The target is the Type I restriction enzyme R protein N-terminal domain-containing protein from Bacteroidota.

Target sequence: MTTDFPPLNLPDATLQTRTGPSGKPEVLCLARKKWVALEPEEWVRQHVLAFLSESLGYPLGCMAVEHRLTLNGMPRRADVVCFTADQTPRLLVECKAPNVALSQDAVNQAARYNLVLKVPALLVTNGMQHAAYEVDPGGVSRPLQALPPCP

Starting nanobody sequence: QVQLVESGGGLVQAGGSLRLSCAASGFTSSIGAMAWFRRAPGKEREFVAAILVDLGTTYYADSVKGRFTISRDHAKNTVSLQMNSLRPEDTAVYYCAAGLRPSGKYYRASEYAYWGQGTRVTVSA

Modelled complex:
Amino acid sequence: MTTDFPPLNLPDATLQTRTGPSGKPEVLCLARKKWVALEPEEWVRQHVLAFLSESLGYPLGCMAVEHRLTLNGMPRRADVVCFTADQTPRLLVECKAPNVALSQDAVNQAARYNLVLKVPALLVTNGMQHAAYEVDPGGVSRPLQALPPCP
Amino acid sequence: QVQLVESGGGLVQAGGSLRLSCAASGFTSSIGAMAWFRRAPGKEREFVAAILVDLGTTYYADSVKGRFTISRDHAKNTVSLQMNSLRPEDTAVYYCAAGLRPSGKYYRASEYAYWGQGTRVTVSA
Repeated sequence: MTTDFPPLNLPDATLQTRTGPSGKPEVLCLARKKWVALEPEEWVRQHVLAFLSESLGYPLGCMAVEHRLTLNGMPRRADVVCFTADQTPRLLVECKAPNVALSQDAVNQAARYNLVLKVPALLVTNGMQHAAYEVDPGGVSRPLQALPPCP
Repeated sequence: QVQLVESGGGLVQAGGSLRLSCAASGFTSSIGAMAWFRRAPGKEREFVAAILVDLGTTYYADSVKGRFTISRDHAKNTVSLQMNSLRPEDTAVYYCAAGLRPSGKYYRASEYAYWGQGTRVTVSA
């Protein structure tokens, strides 16, 4: 049930919700500007988008949700990629539902997409705990003490 | 038992600097945010600064922006408040606070379950 979302460890976000045509809840995506299904992971994603924009200065219009890429010849979709206004990719985010523990699998997934995207920073989050990494050009990741603001 | 212990308060002349520290101990769960609040004589407790622990993002009251810096020592689970360009209006008891799962209202004292006993800062003209 969508009303069972726990409070997140993220700043409050002003989000628009509705009952969709099928009777299921929907949220207006801050980046995509369209109504999408309001699932627990989507609740986390929308709060992350708001936080990245309002607190760290990443432009909402420069966020790609379900960003398409090709990995090993196969089409894939990265959860969120944040670009600066000059179209430089700066941050890759992987969101999970609040009840899903952050795992090495989630970190490995972000790292695999970054073989193509080559962003300098990764965030893996379930809205309750957050793991940030910097990645050097050789693909070596290190934990970050602070998620970098938009340059 | 959970403890937050502040240190570094004292007397300083206007324009001077002080660095406050807060040591956190006894926590068995991850701390979600740490903050500084202050209470001036005859006034209510007010927000000064906060840091989101996992994300490292910092927030400041308008009255201290550009003069105060909150930071965290990840190895020692301490938070510090560097206070520069001090003014007599900064005179207060400064309290360290911690919340395990603060909501999005990190500037509200009610979001913090654990509090230190405070350290006094006096700024003379």

All structures and binding outcomes here were computed, and none was measured.

The first design carried R101F, in the nanobody's CDR3, where Arg101 only grazed the target's Pro7. In the prediction, the edit appeared to impair binding severely. No reliable bound arrangement emerged, and the starting design remained the running best. So faint a contact does not explain the loss, though arginine's charge or its influence on the loop may have mattered.

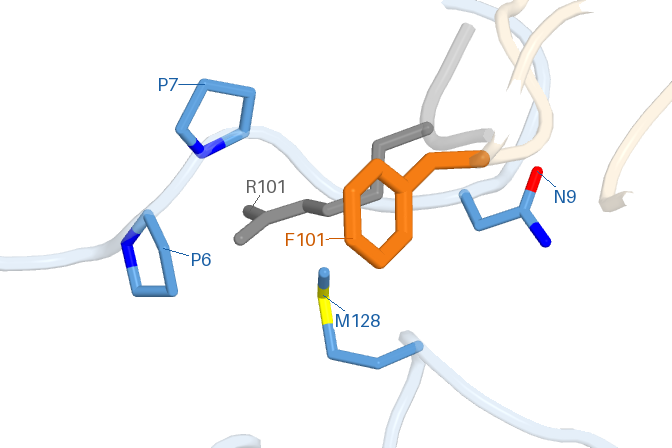
R101F laid onto the earlier pose, with the old side chain gray, the new one orange, and target residues Pro6, Pro7, Asn9 and Met128 blue. Each close-up shows one of several predicted models, with close polar atoms joined by dashes; the discussion ignores those that don't recur across predictions.

L55V changed a CDR2 leucine that rested against the target's Phe51 and His130 and shared a backbone-to-backbone hydrogen bond with its Leu147. The change sharply decreased the binder's predicted affinity. The variant could not be placed on the target with confidence. Valine is also hydrophobic, but it is shorter and branches closer to the backbone, so this spot probably depends on leucine's shape.

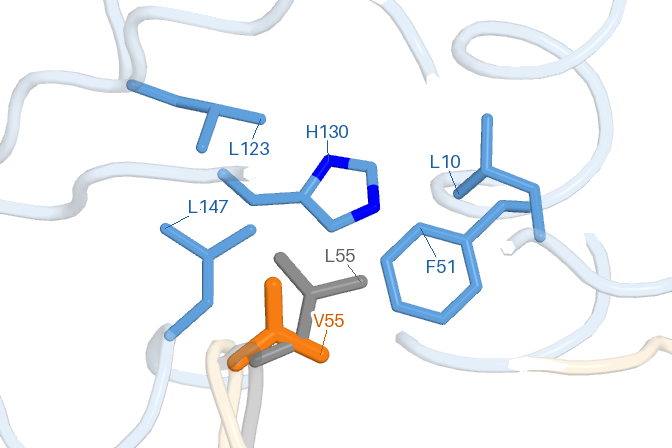
L55V laid onto the earlier pose, among target residues Leu10, Phe51, Leu123, His130 and Leu147.

G32E put a glutamate in CDR1, where Gly32 had just brushed the target's Asn9. With this edit, the modelled complex was far weaker. Its geometry was too uncertain to read contacts from. Glycine has no side chain, and a long, charged one may have been hard to accommodate so near the target.

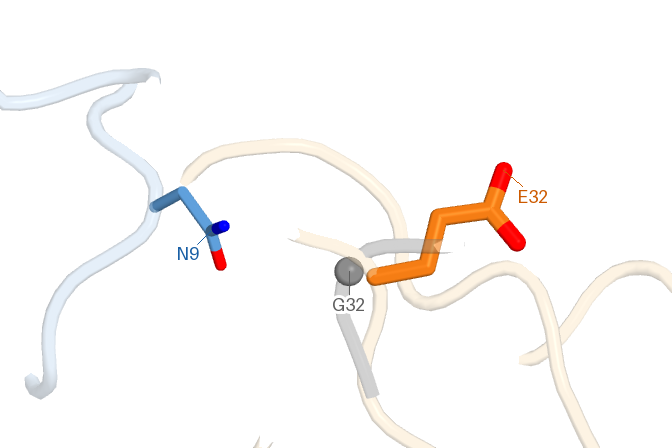
G32E laid onto the earlier pose, beside the target's Asn9.

Y59H replaced a CDR2 tyrosine that both lay against the target's Ser55 and hydrogen-bonded to it. Computed affinity after the edit stood far below that of the running best. No dependable pose was found. Histidine can form hydrogen bonds too, but its smaller ring probably could not match the reach and packing surface of tyrosine.

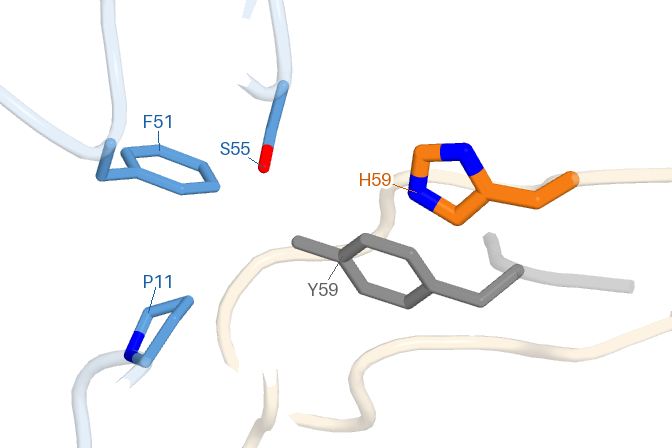
Y59H with target residues Pro11, Phe51 and Ser55.

L55P returned to the binder's Leu55, with its packing against target Phe51 and His130 and its backbone bond to target Leu147. This variant's affinity was estimated to be much lower than that of the running best. Its position on the target was unresolved. Proline lacks a backbone NH, restricts the loop's shape and has less reach than leucine, any of which could have hurt.

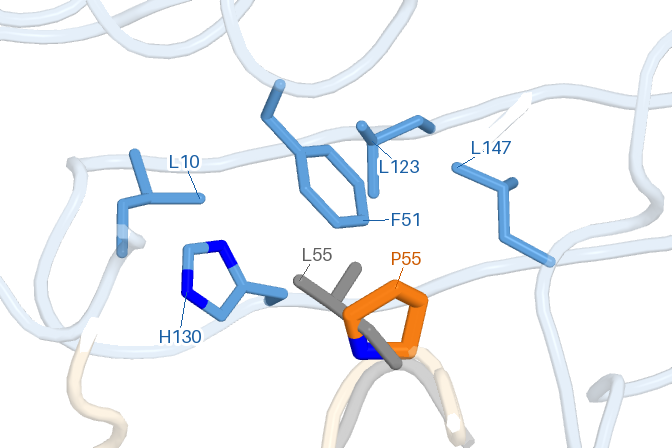
L55P laid onto the earlier pose, with target residues Leu10, Phe51, Leu123, His130 and Leu147.

T57D altered CDR2 at Thr57, which sat against the target's Phe51. The edit appeared to do great harm to predicted binding. There was no trustworthy structure to inspect, but aspartate lacks threonine's methyl group and would bring a negative charge up to an aromatic ring. Stripping water from that charge is likely to be costly.

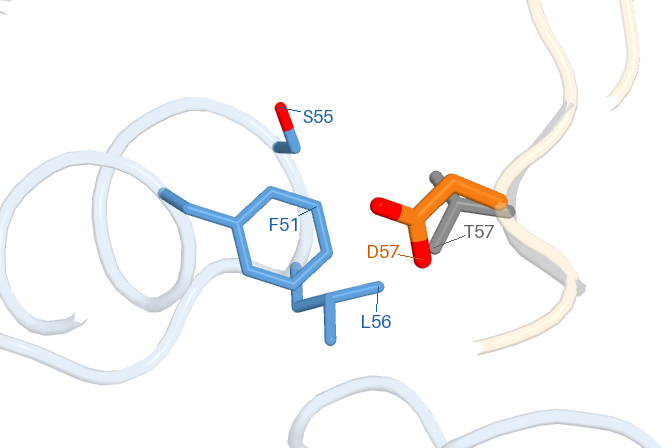
T57D laid onto the earlier pose, near target residues Phe51, Ser55 and Leu56.

L55G removed the side chain that the binder's Leu55 had pressed against target Phe51 and His130. This greatly decreased the nanobody's expected affinity. No convincing binding mode remained. Glycine offers almost no nonpolar surface and makes a loop more flexible, so it probably lost both the packing and some of the local shape.

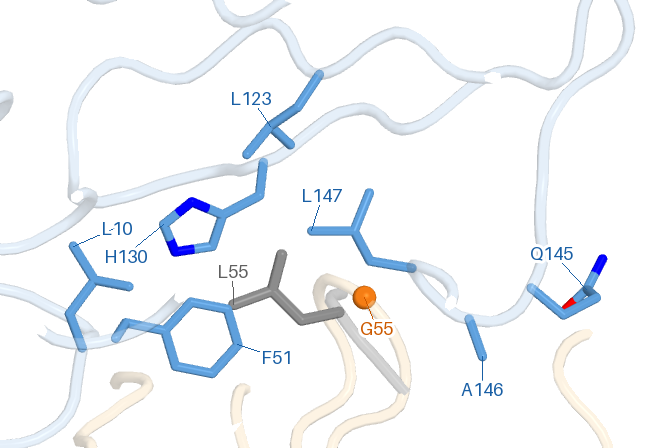
L55G laid onto the earlier pose, with target residues including Phe51, His130 and Leu147.

D54Y replaced a CDR2 aspartate that leaned on the target's His130 and hydrogen-bonded to its backbone. When the edit was introduced, the predicted complex was much weaker. The new contacts could not be established. A bulky aromatic ring probably made a poor substitute for a compact hydrogen-bond acceptor, and the starting design was still the running best.

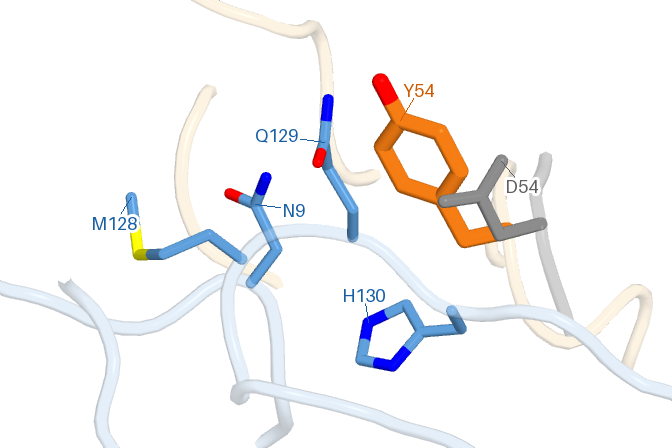
D54Y with target residues Asn9, Met128, Gln129 and His130.

G99A added a methyl group at Gly99 in CDR3, a residue with no consistent contact with the target. Predicted affinity afterwards stood above that of the running best, and the edit was carried forward. Ala99 made no lasting contact either, but the binder's framework residue Arg72 gained a hydrogen bond to the backbone of target Gln145. The effect was presumably indirect: alanine allows fewer backbone conformations than glycine and may have steadied CDR3.

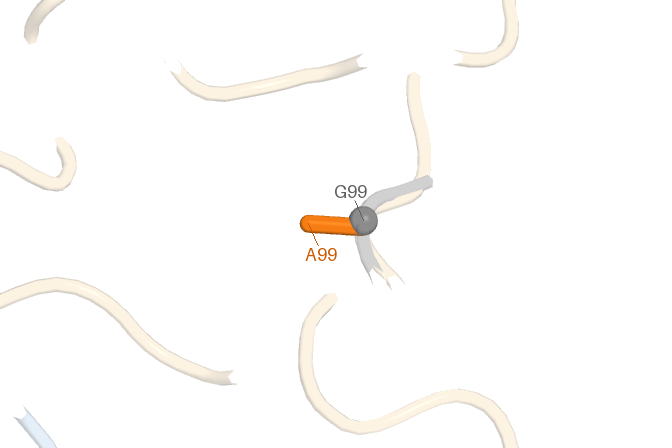
G99A, with the old binder laid onto the new pose and no target residue close enough to draw.

G32H, made on the design now carrying Ala99, replaced the CDR1 glycine that lightly touched target Asn9. The variant's affinity was estimated to be lower than that of the running best. His32 packed against Asn9 and hydrogen-bonded to it. The binder also gained packing from Asp54 to target His130 and from His74 to target Gln145, plus a backbone bond from Leu55 to target Leu147. However, it lost the packing of Leu52 on target Phe51, along with hydrogen bonds from Asp54 to target Asn9 and from Arg72 to target Gln145. As glutamate may have done, a large side chain here seems to have shifted the fit at a net cost.

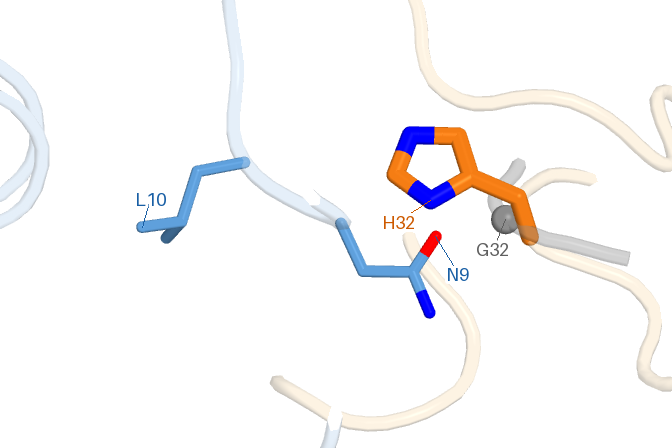
G32H beside target residues Asn9 and Leu10.

T57I exchanged the binder's Thr57, still in contact with target Phe51, for isoleucine. Modelled binding appeared to suffer badly. The design had no well-defined pose. Isoleucine keeps threonine's branching but is larger and has no hydroxyl, which suggests that hydrophobicity alone does not satisfy this position, even beside a phenylalanine.

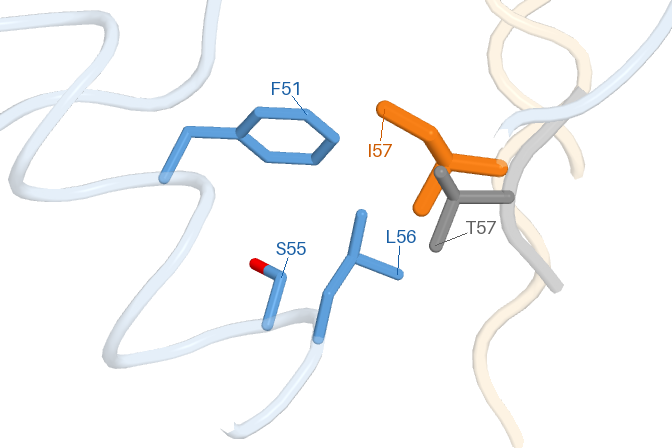
T57I with target residues Phe51, Ser55 and Leu56.

T57S took the methyl group off that same threonine beside target Phe51. Within the binder, this change caused a steep decrease in computed affinity. Ser57 still touched Phe51, while the bond from binder Arg72 to the backbone of target Gln145 disappeared. These contacts only partly explain so large a drop. Taken with the aspartate and isoleucine results, it suggests that the site favors threonine's particular combination of size, methyl and hydroxyl.

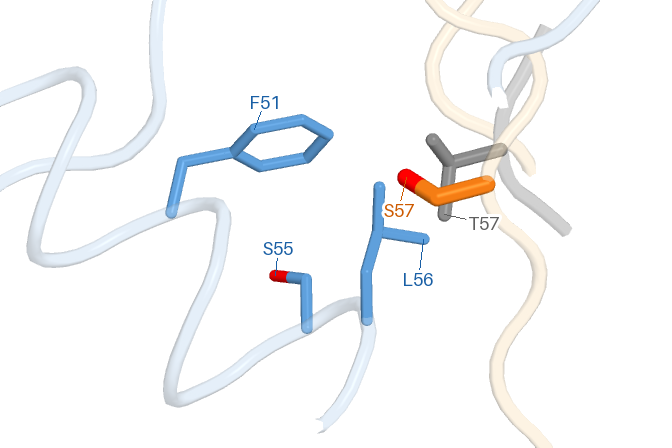
T57S with target residues Phe51, Ser55 and Leu56.

G104S changed a CDR3 glycine whose backbone hydrogen-bonded to the target's Asp12. With serine in place, the predicted complex was far tighter, and this design, carrying G99A+G104S, became the running best. Ser104 kept the backbone bond and also bonded to Asp12 through its side chain. A small hydroxyl donor suits a carboxylate already held close by, so the gain likely came from reinforcing an existing contact while adding little bulk.

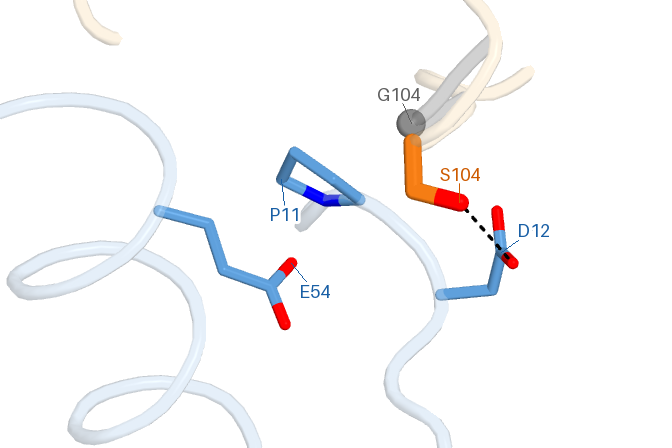
G104S with target residues Pro11, Asp12 and Glu54.

Y59Q, made on that design, replaced the binder's Tyr59, which still packed against target Ser55 and hydrogen-bonded to it. Expected affinity after the edit fell below that of the running best. Gln59 scarcely reached Ser55, and the hydrogen bond was gone. Like histidine, glutamine offered polar atoms, but apparently could not stand in for a long, rigid ring tipped with a hydroxyl.

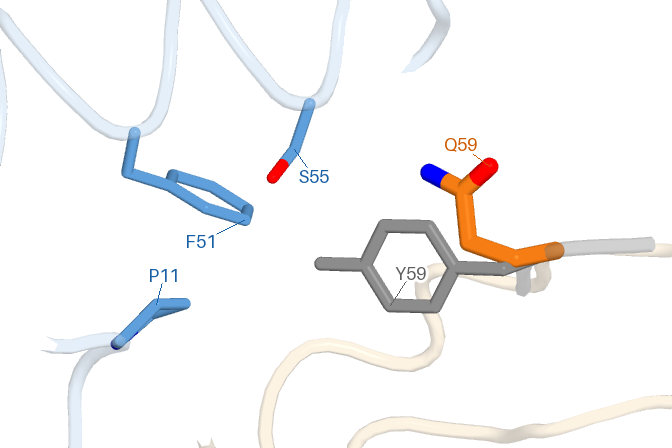
Y59Q with target residues Pro11, Phe51 and Ser55.

L55F enlarged the binder's Leu55, which in the running best nestled against target Phe51 and His130. The variant's affinity was estimated to be far lower. Phe55 kept both partners, reached the target's Leu10 and Leu123, and formed a backbone bond with its Leu147, while binder Asp54 gained packing on target His130. The added contacts do not explain the loss. The ring may have fitted only with strain, consistent with a site shaped for leucine that tolerated neither the smaller residues nor this larger one.

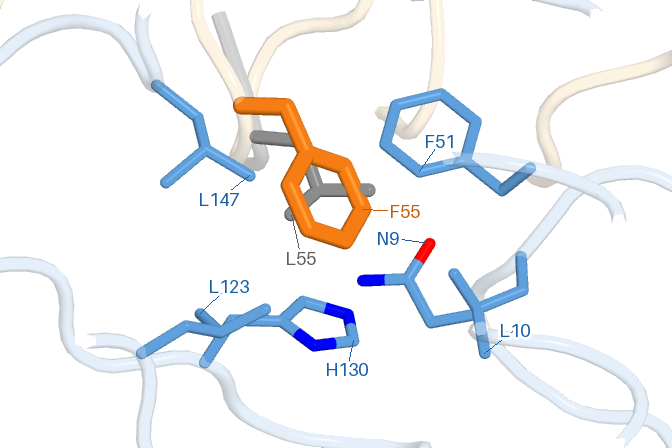
L55F among target residues Asn9, Leu10, Phe51, Leu123, His130 and Leu147.

D54Y came up again, now on the G99A+G104S design, where the binder's Asp54 hydrogen-bonded to target Asn9. The edit appeared to impair predicted binding, though by less than it had in the starting design. Tyr54 lay against Asn9 without bonding to it. Binder Arg101 picked up a hydrogen bond to that asparagine, while binder His74 lost its bond to target Gln145. In both settings, a short polar acceptor seemed to fit better than an aromatic ring.

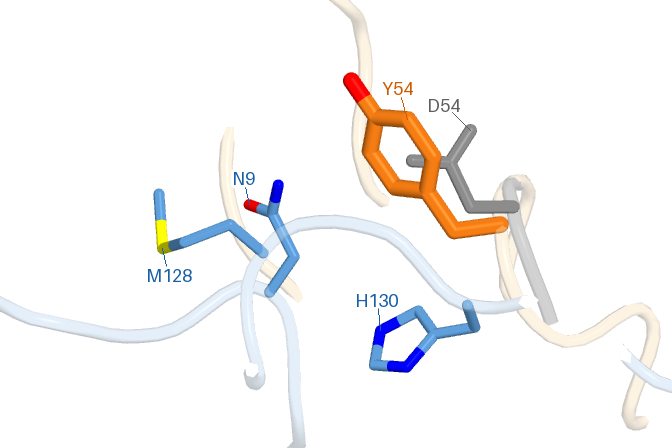
D54Y with target residues Asn9, Met128 and His130.

The best design overall was G99A+G104S, with a confidently modelled interface and predicted binding far better than that of the start.

Its sequence: QVQLVESGGGLVQAGGSLRLSCAASGFTSSIGAMAWFRRAPGKEREFVAAILVDLGTTYYADSVKGRFTISRDHAKNTVSLQMNSLRPEDTAVYYCAAALRPSSKYYRASEYAYWGQGTRVTVSA

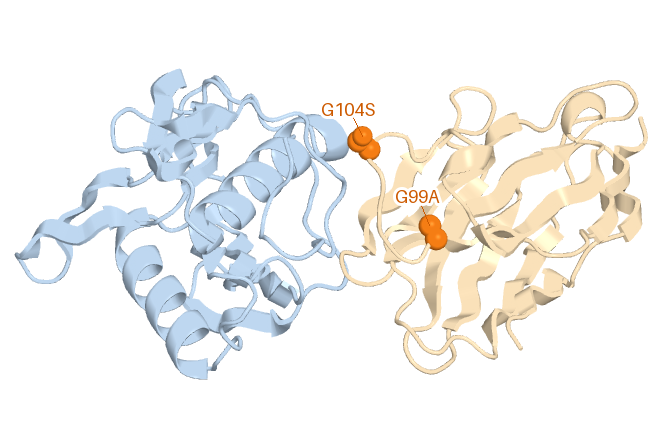
The whole final complex, with the target pale blue, the binder pale orange and the side chains from G99A+G104S as orange spheres.

The predictions favor a binder whose CDR2 fits closely around the target's Phe51. Binder Leu52, Leu55 and Thr57 all lay against that ring, with Leu52 also meeting target Pro11 and Leu55 meeting target His130. Leucine at 55 and threonine at 57 did far better than every replacement tried. Around this patch, the favored binder residues are aspartate at 54, bonding to target Asn9, and tyrosine at 59, reaching target Ser55. Framework Arg72 and His74 added hydrogen bonds to target Gln145, though neither was varied.

In CDR3, where Pro102 rested on the target's Asn9, Leu10 and Pro11, the predictions favor serine at 104 as a small donor to target Asp12, alanine over glycine at 99, and arginine over phenylalanine at 101. They argue against large side chains at binder position 32, tyrosine at 54, resizing 55 or 57, a negative charge beside target Phe51, and shorter polar substitutes at 59. Above all, they favor small additions that preserve the existing fit over bulky ones, even when the bulk brings new contacts.